A helical minibinder against a DUF1488 domain-containing protein

The starting design is an 86-residue minibinder that lays its second helix across a DUF1488 domain-containing protein from Hyphomicrobiales.

Target sequence: MIIECFDGGIVRLTEPFDFRNFKLALHADANSETQGWKGITLLDDRDALVSIDLVPTLAGRPDDASWDRRYAEMVAKARQHGWIDAERQAIRAHIERAR

Starting design: PSPAAIAESQALVDEARRKLPQIEREMEQVMGSRELKEAYFLHFALALEMLKDDLQEKYPEMTEEQRRAAERFKRIIERMLRMLEQ

Modelled complex:
């Protein structure tokens, strides 16, 4: 699934059923330091933290009863592999800059 | 195993067959630079580990042919993960 970040602090979820791909996509006019995407911390140019609790609140989340269970399974696997920031309860994600 | 379980397992095997060559090609583009390898480590490791976990979870419900494919893909994934960690 892709966390799509746009100007004006807008965040959307796309590819919501691809639980084997988790990344943050920054769009061309988005300046990361000034946009204020709640629940997202940009660590550097390559990696971000995405709050676990943010993702289910995003536009693009499926209205599908099984999605929440599958998302929780993805989070559990990420935790097992050490990709959860425990202090922020956030998933580490690669940043892709889409233009 | 039920027909539904066989179909789900086949979809997973087919995805592995399609995605692993794509992931390997992308990894080859960064493996010559330690900086790029480190920057992309999480992206590749997440895709590979999730796919391996899914293959392992479905393994008991697979046909014999599907299990042979899953074992080959698990070995490929483990090789690619070792490359990332070098």
């Amino acid at each position: 699934m892709i966390i799509e970040c746009f100007d004006g602090g807008i965040v959307r979820l796309t590819e919501p059923f691809d639980f084997r791909n988790f990344k943050l996509a920054l769009h061309a006019d988005a300046n990361s330091e000034t946009q204020g995407w709640k629940g997202i911390t940009l660590l550097d140019d390559r990696d971000a933290l995405v709050s676990i609790d943010l993702v289910p609140t995003l536009a693009g989340r499926p209205d599908d009863a099984s999605w929440d269970r599958r998302y929780a399974e993805m989070v559990a696997k990420a935790r097992q592999h050490g990709w959860i920031d425990a202090e922020r309860q956030a998933i580490r994600a690669h940043i892709e800059r889409a233009r | 195993p039920s027909p539904a379980a066989i179909a789900e397992s086949q979809a997973l095997v087919d995805e592995a067959r399609r995605k692993l060559p794509q992931i390997e090609r992308e990894m080859e583009q960064v493996m010559g630079s330690r900086e790029l390898k480190e920057a992309y480590f999480l992206h590749f490791a997440l895709a590979l580990e999730m796919l391996k976990d899914d293959l392992q979870e479905k393994y008991p419900e697979m046909t014999e042919e599907q299990r042979r494919a899953a074992e080959r893909f698990k070995r490929i994934i483990e090789r690619m993960l070792r490359m990332l960690e070098q």

Along helix 2, the binder's Leu42, Ala45 and Leu46 gather around target Trp83, while its Met50, Leu51 and Asp54 meet target Arg20. From helix 1, Glu15 and Lys19 form salt bridges with target Arg20 and Asp18, respectively. All structures and binding outcomes here are computed, and none is measured. Each step makes a substitution in the best design so far and is compared with that design.

1. L51Y puts an aromatic ring in place of a helix 2 leucine that rests against target Arg20. The variant comes out behind in the prediction, and Leu51 stays. It has no reliable placement on the target, so contacts cannot explain the loss.

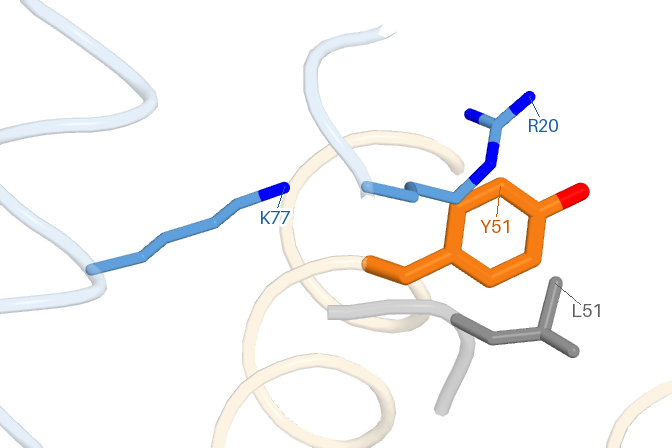
L51Y is overlaid on the earlier pose near target Arg20 and Lys77, with the old side chain gray, the new one orange and target residues blue. These views use one predicted model apiece and draw its polar contacts as dashes; the discussion ignores those that don't recur across predictions.

2. M50P replaces the methionine lying against target Arg20, Met74 and Lys77. Computed binding goes down. The pose is uncertain, but proline lacks a backbone amide hydrogen and probably disturbs helix 2, besides shortening the side chain's reach.

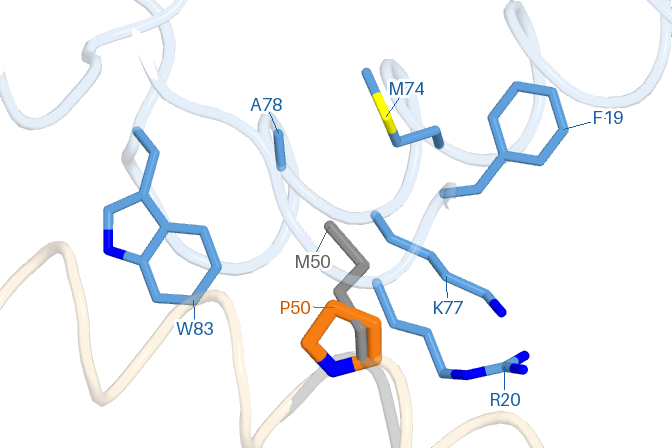
M50P is overlaid on the earlier pose near target Arg20, Met74 and Lys77.

3. L42F enlarges a leucine in contact with target Trp83 and Arg92. The substitution is predicted to be neutral and is not kept. The ring retains both partners and also reaches target Ala93, suggesting room for extra bulk but little reward for it.

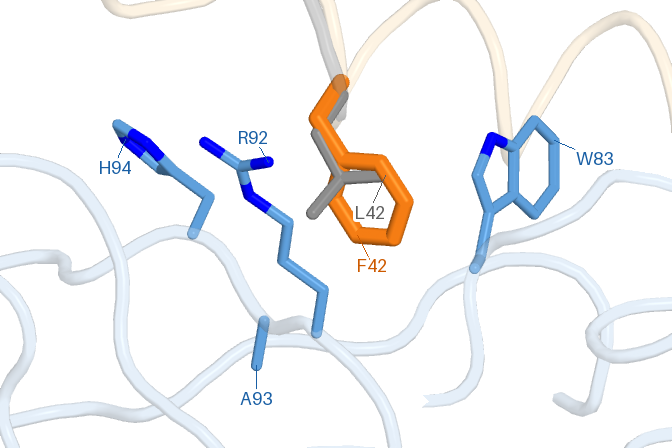
L42F is shown with target Trp83, Arg92 and Ala93.

4. Y40N trades a tyrosine resting on target His94 for a small amide. The variant scores above the starting design and is carried forward. Asn40 only grazes the histidine, and target Trp83 gains contact with binder Met50 as it loses its packing with binder Ala45. Removing the ring may let the helix settle differently.

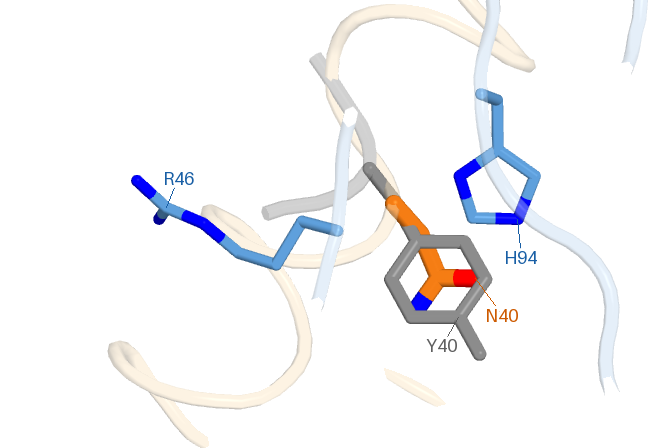
Y40N is shown with target Arg46 and His94.

5. A47Q lengthens an alanine that just brushes target Arg20. This is predicted to be beneficial, and Gln47 is kept. It lies against target Asn21, so the likely gain is added contact with a polar surface beyond alanine's reach.

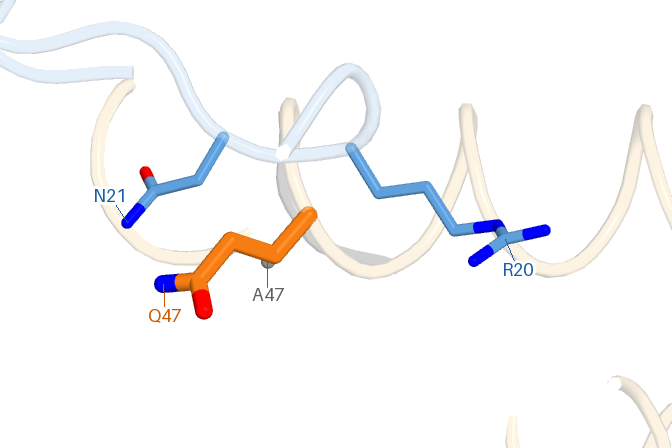
A47Q appears beside target Arg20 and Asn21.

6. A45W puts tryptophan at an alanine that now only skims target Trp83. Computed binding falls sharply. No dependable pose emerges, though the indole may be too large for the space between helix 2 and the target.

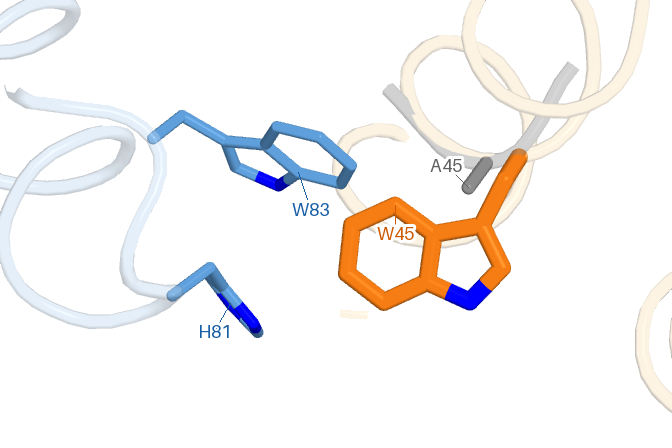
A45W appears beside target His81 and Trp83.

7. M50L exchanges the methionine, now touching target Arg20, Lys77, Ala78 and Trp83, for a branched hydrophobic residue. The prediction is about level, and Met50 stays. Leucine keeps target Arg20 and Trp83, while binder Lys19 gains a salt bridge with target Asp18. A shorter nonpolar side chain appears sufficient here.

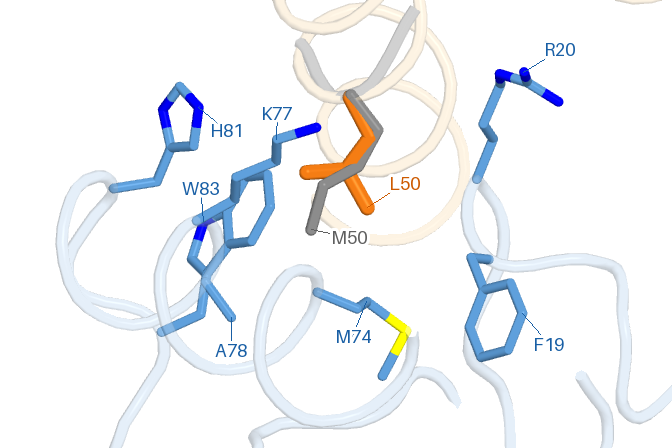
M50L is shown among target Arg20, Lys77, Ala78 and Trp83.

8. M50S offers the same target patch a small hydroxyl group in place of methionine. The variant scores far below the best design so far. Its placement is unresolved, but the contrast with leucine suggests that the position needs nonpolar bulk.

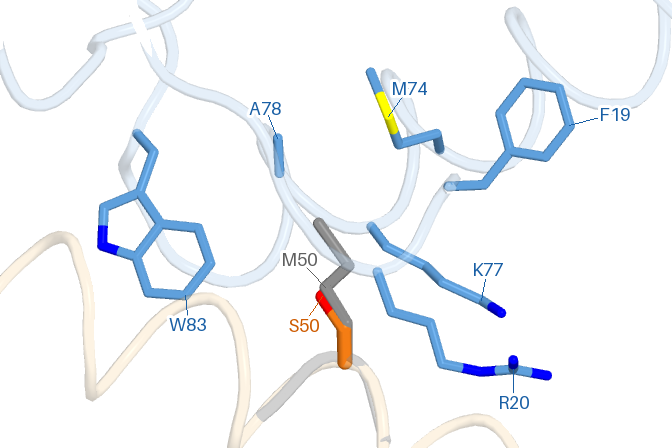
M50S is overlaid on the earlier pose near target Arg20, Lys77, Ala78 and Trp83.

9. L51Y again replaces the leucine against target Arg20, now in a binder carrying Asn40 and Gln47. It comes out ahead in the prediction and is kept. Tyr51 also lies against the arginine, where a ring could offer a cation-π interaction. That alone cannot explain the reversal from step 1, so one or both intervening substitutions presumably help accommodate it.

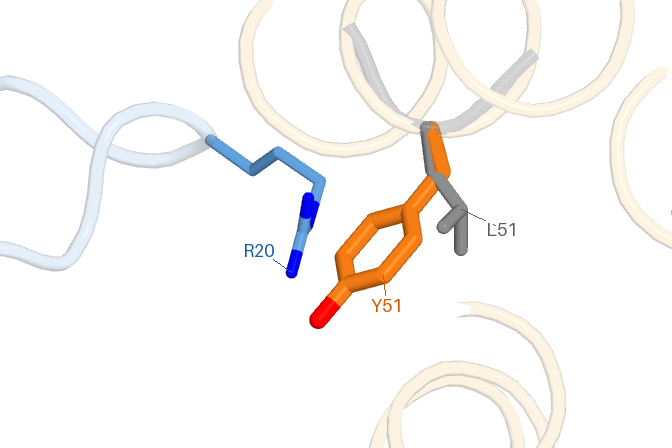
L51Y is shown with target Arg20.

10. E38W replaces a helix 2 glutamate in marginal contact with target Arg46. The substitution is predicted to be strongly deleterious. Without a trustworthy pose the cause is open: lost attraction to the arginine and excess bulk are both plausible.

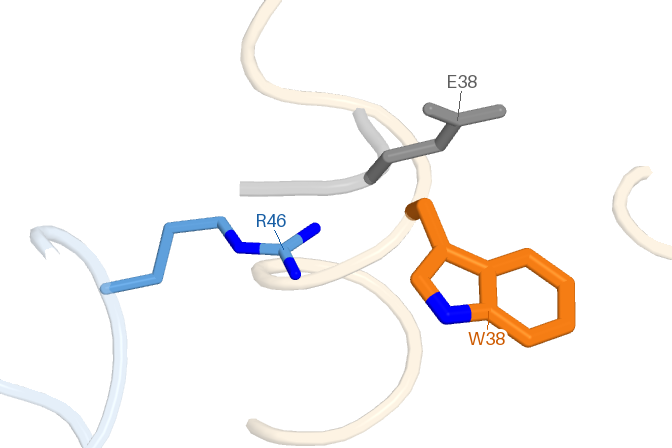
E38W is overlaid on the earlier pose beside target Arg46.

11. E49I substitutes isoleucine for the glutamate lying along target His81 and Trp83. The variant comes out far behind in the prediction and cannot be placed reliably. A β-branched, nonpolar residue may be a poor match for a site occupied by a flexible chain with a charged tip.

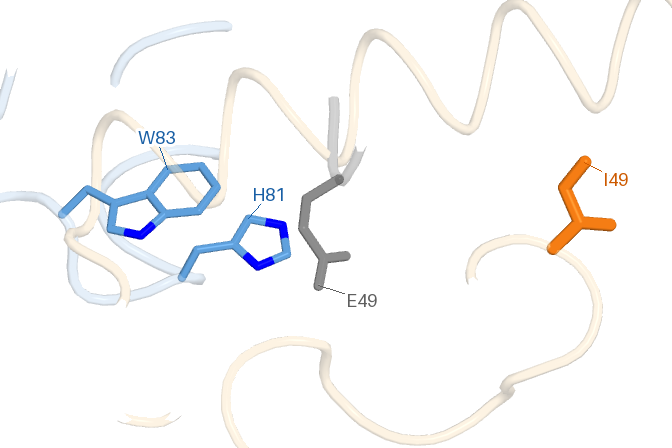
E49I is overlaid on the earlier pose beside target His81 and Trp83.

12. A45W is repeated with binder Tyr51 present, the alanine still at the edge of target Trp83. Computed binding again drops steeply, and the pose remains uncertain. The agreement between the two backgrounds supports the idea that space here is tight.

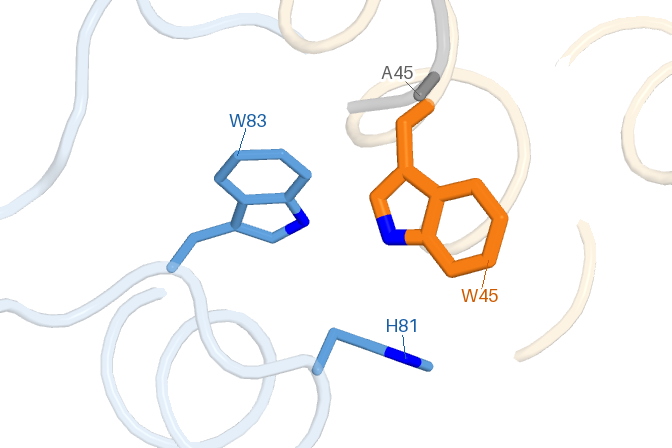
A45W is shown with target His81 and Trp83.

13. L46K introduces a charge at the leucine touching target Asn21, Phe22 and Trp83. It is predicted to be severely damaging. Lysine keeps target Trp83 and hydrogen-bonds to the backbone of target Arg92, but loses the other partners. Binder Leu42 loses target Trp83 and Ala93, while binder Met50 exchanges target Ala78 for Met74. The hydrogen bond probably cannot repay burying a charge and loosening the nearby packing.

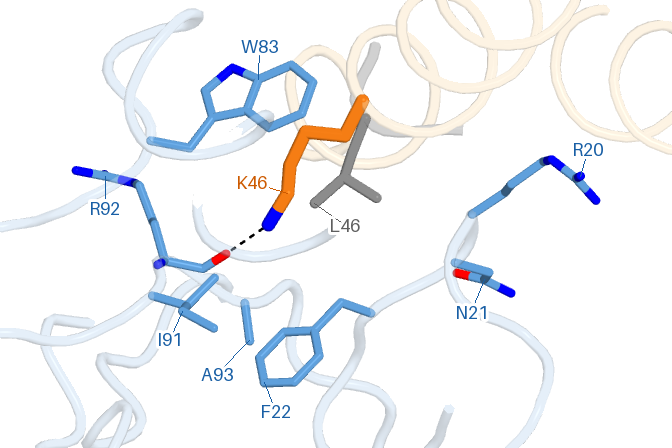
L46K is shown among target Asn21, Phe22, Trp83 and Arg92.

14. D54E lengthens the aspartate that rests on target Arg20 and forms salt bridges with both it and target Lys77. The variant scores below the best design so far. Glutamate retains only the bridge to the arginine, suggesting that the shorter chain holds its charge better between the two.

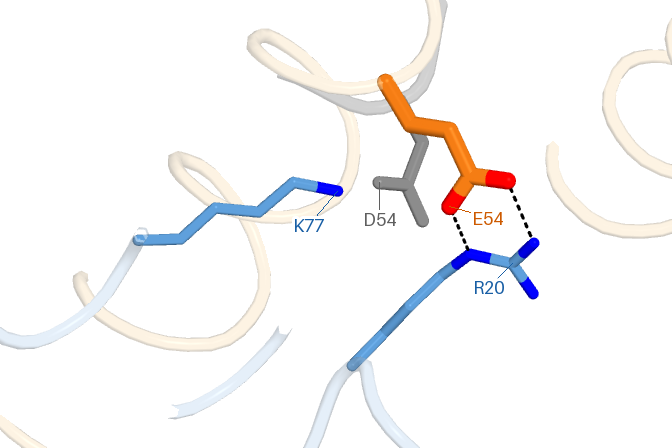
D54E appears with target Arg20 and Lys77.

15. M50S is repeated in the Tyr51 binder, where methionine still meets target Arg20, Lys77, Ala78 and Trp83. Computed binding goes down by a wide margin. Serine keeps only the arginine, adding side-chain and backbone hydrogen bonds to it. Binder Ala45 and Leu46 pick up target Trp83 and Arg20, respectively, but binder Glu57 loses its salt bridge with target Lys77. The new contacts apparently cannot replace methionine's nonpolar coverage.

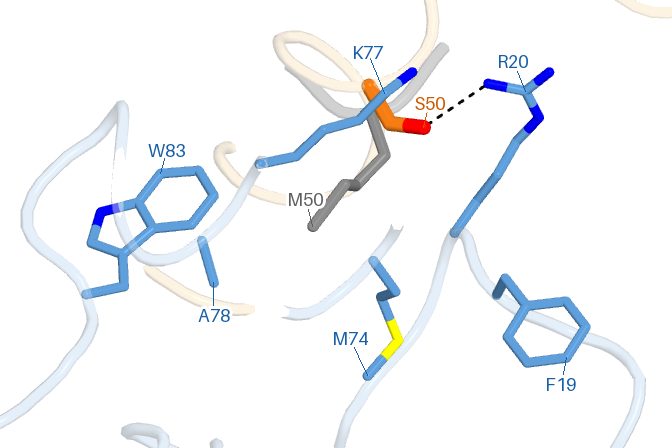
M50S is shown among target Arg20, Lys77, Ala78 and Trp83.

16. L12Q places a polar amide at a helix 1 leucine that leans on target Arg20. The variant falls far behind in the prediction, with no clear pose. The leucine may support the binder's own helix packing as well as the contact with the arginine.

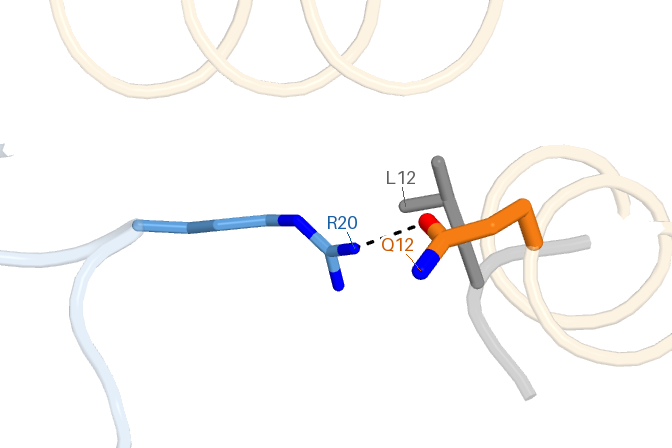
L12Q appears beside target Arg20.

17. L46F puts an aromatic ring at the leucine against target Asn21, Phe22 and Trp83. The substitution is predicted to be advantageous and is kept. Phe46 retains those partners and adds target Arg20 and Met74. It probably fills this largely nonpolar site more completely than leucine, without lysine's cost of a buried charge.

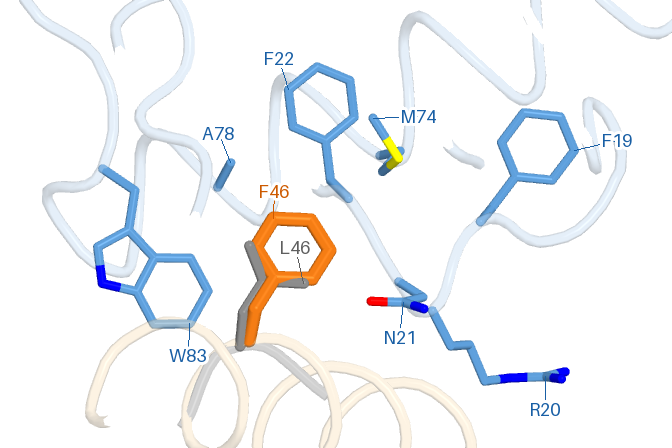
L46F is shown among target Arg20, Asn21, Phe22, Met74 and Trp83.

18. E15M removes the charge from a helix 1 glutamate that by now scarcely reaches target Arg20. Computed binding is essentially unchanged, and Glu15 stays. Methionine is just as peripheral, although binder Asp54 gains packing against the arginine. The charge at this position seems to contribute little.

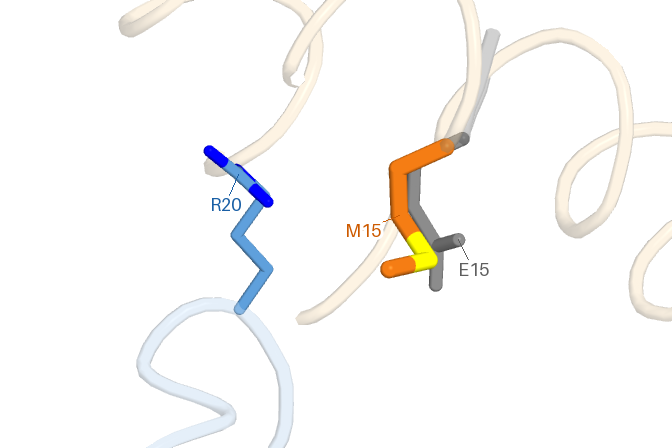
E15M appears beside target Arg20.

The best design overall comes from step 17 and carries Y40N, L46F, A47Q and L51Y. It comes out far ahead of the start in the prediction, with a confidently modelled interface.

Final design: PSPAAIAESQALVDEARRKLPQIEREMEQVMGSRELKEANFLHFAFQLEMYKDDLQEKYPEMTEEQRRAAERFKRIIERMLRMLEQ

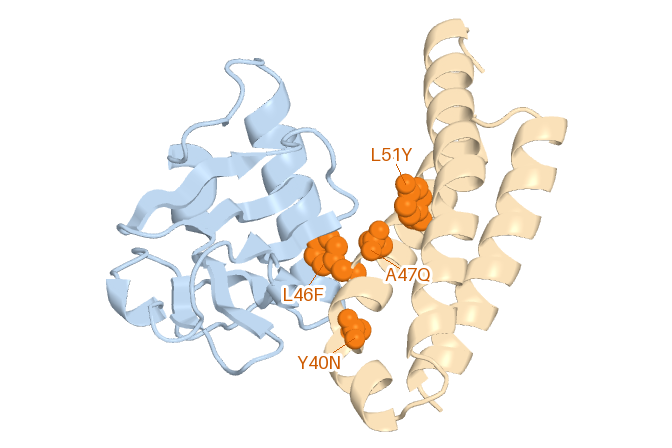
The final complex shows the target in pale blue and the binder in pale orange, with side chains that differ from the start as orange spheres.

The predictions favor a helix with a hydrophobic center over target Trp83 and its neighbors. Binder position 46 does best with phenylalanine, position 50 accepts methionine or leucine, and position 42 accepts leucine or phenylalanine. Asparagine is preferred to tyrosine at 40, and glutamine at 47 reaches target Asn21. With those two present, tyrosine at 51 is favored against target Arg20.

Acidic residues border this center in the model. Binder Glu49 lies along target His81 and Trp83, and binder Asp53 hydrogen-bonds to that histidine. Binder Asp54 bridges target Arg20 and Lys77, with binder Glu57 also pairing with the lysine. Toward the other end, binder Ala39 and His43 meet target Arg46 and His94. Alternatives at 39, 43, 53 and 57 are untested.

The predictions argue against tryptophan at binder positions 38 and 45, lysine at 46, isoleucine at 49, serine or proline at 50, the longer acid at 54, and glutamine at 12. At the center of this interface, they favor keeping nonpolar packing over trading it for new hydrogen bonds.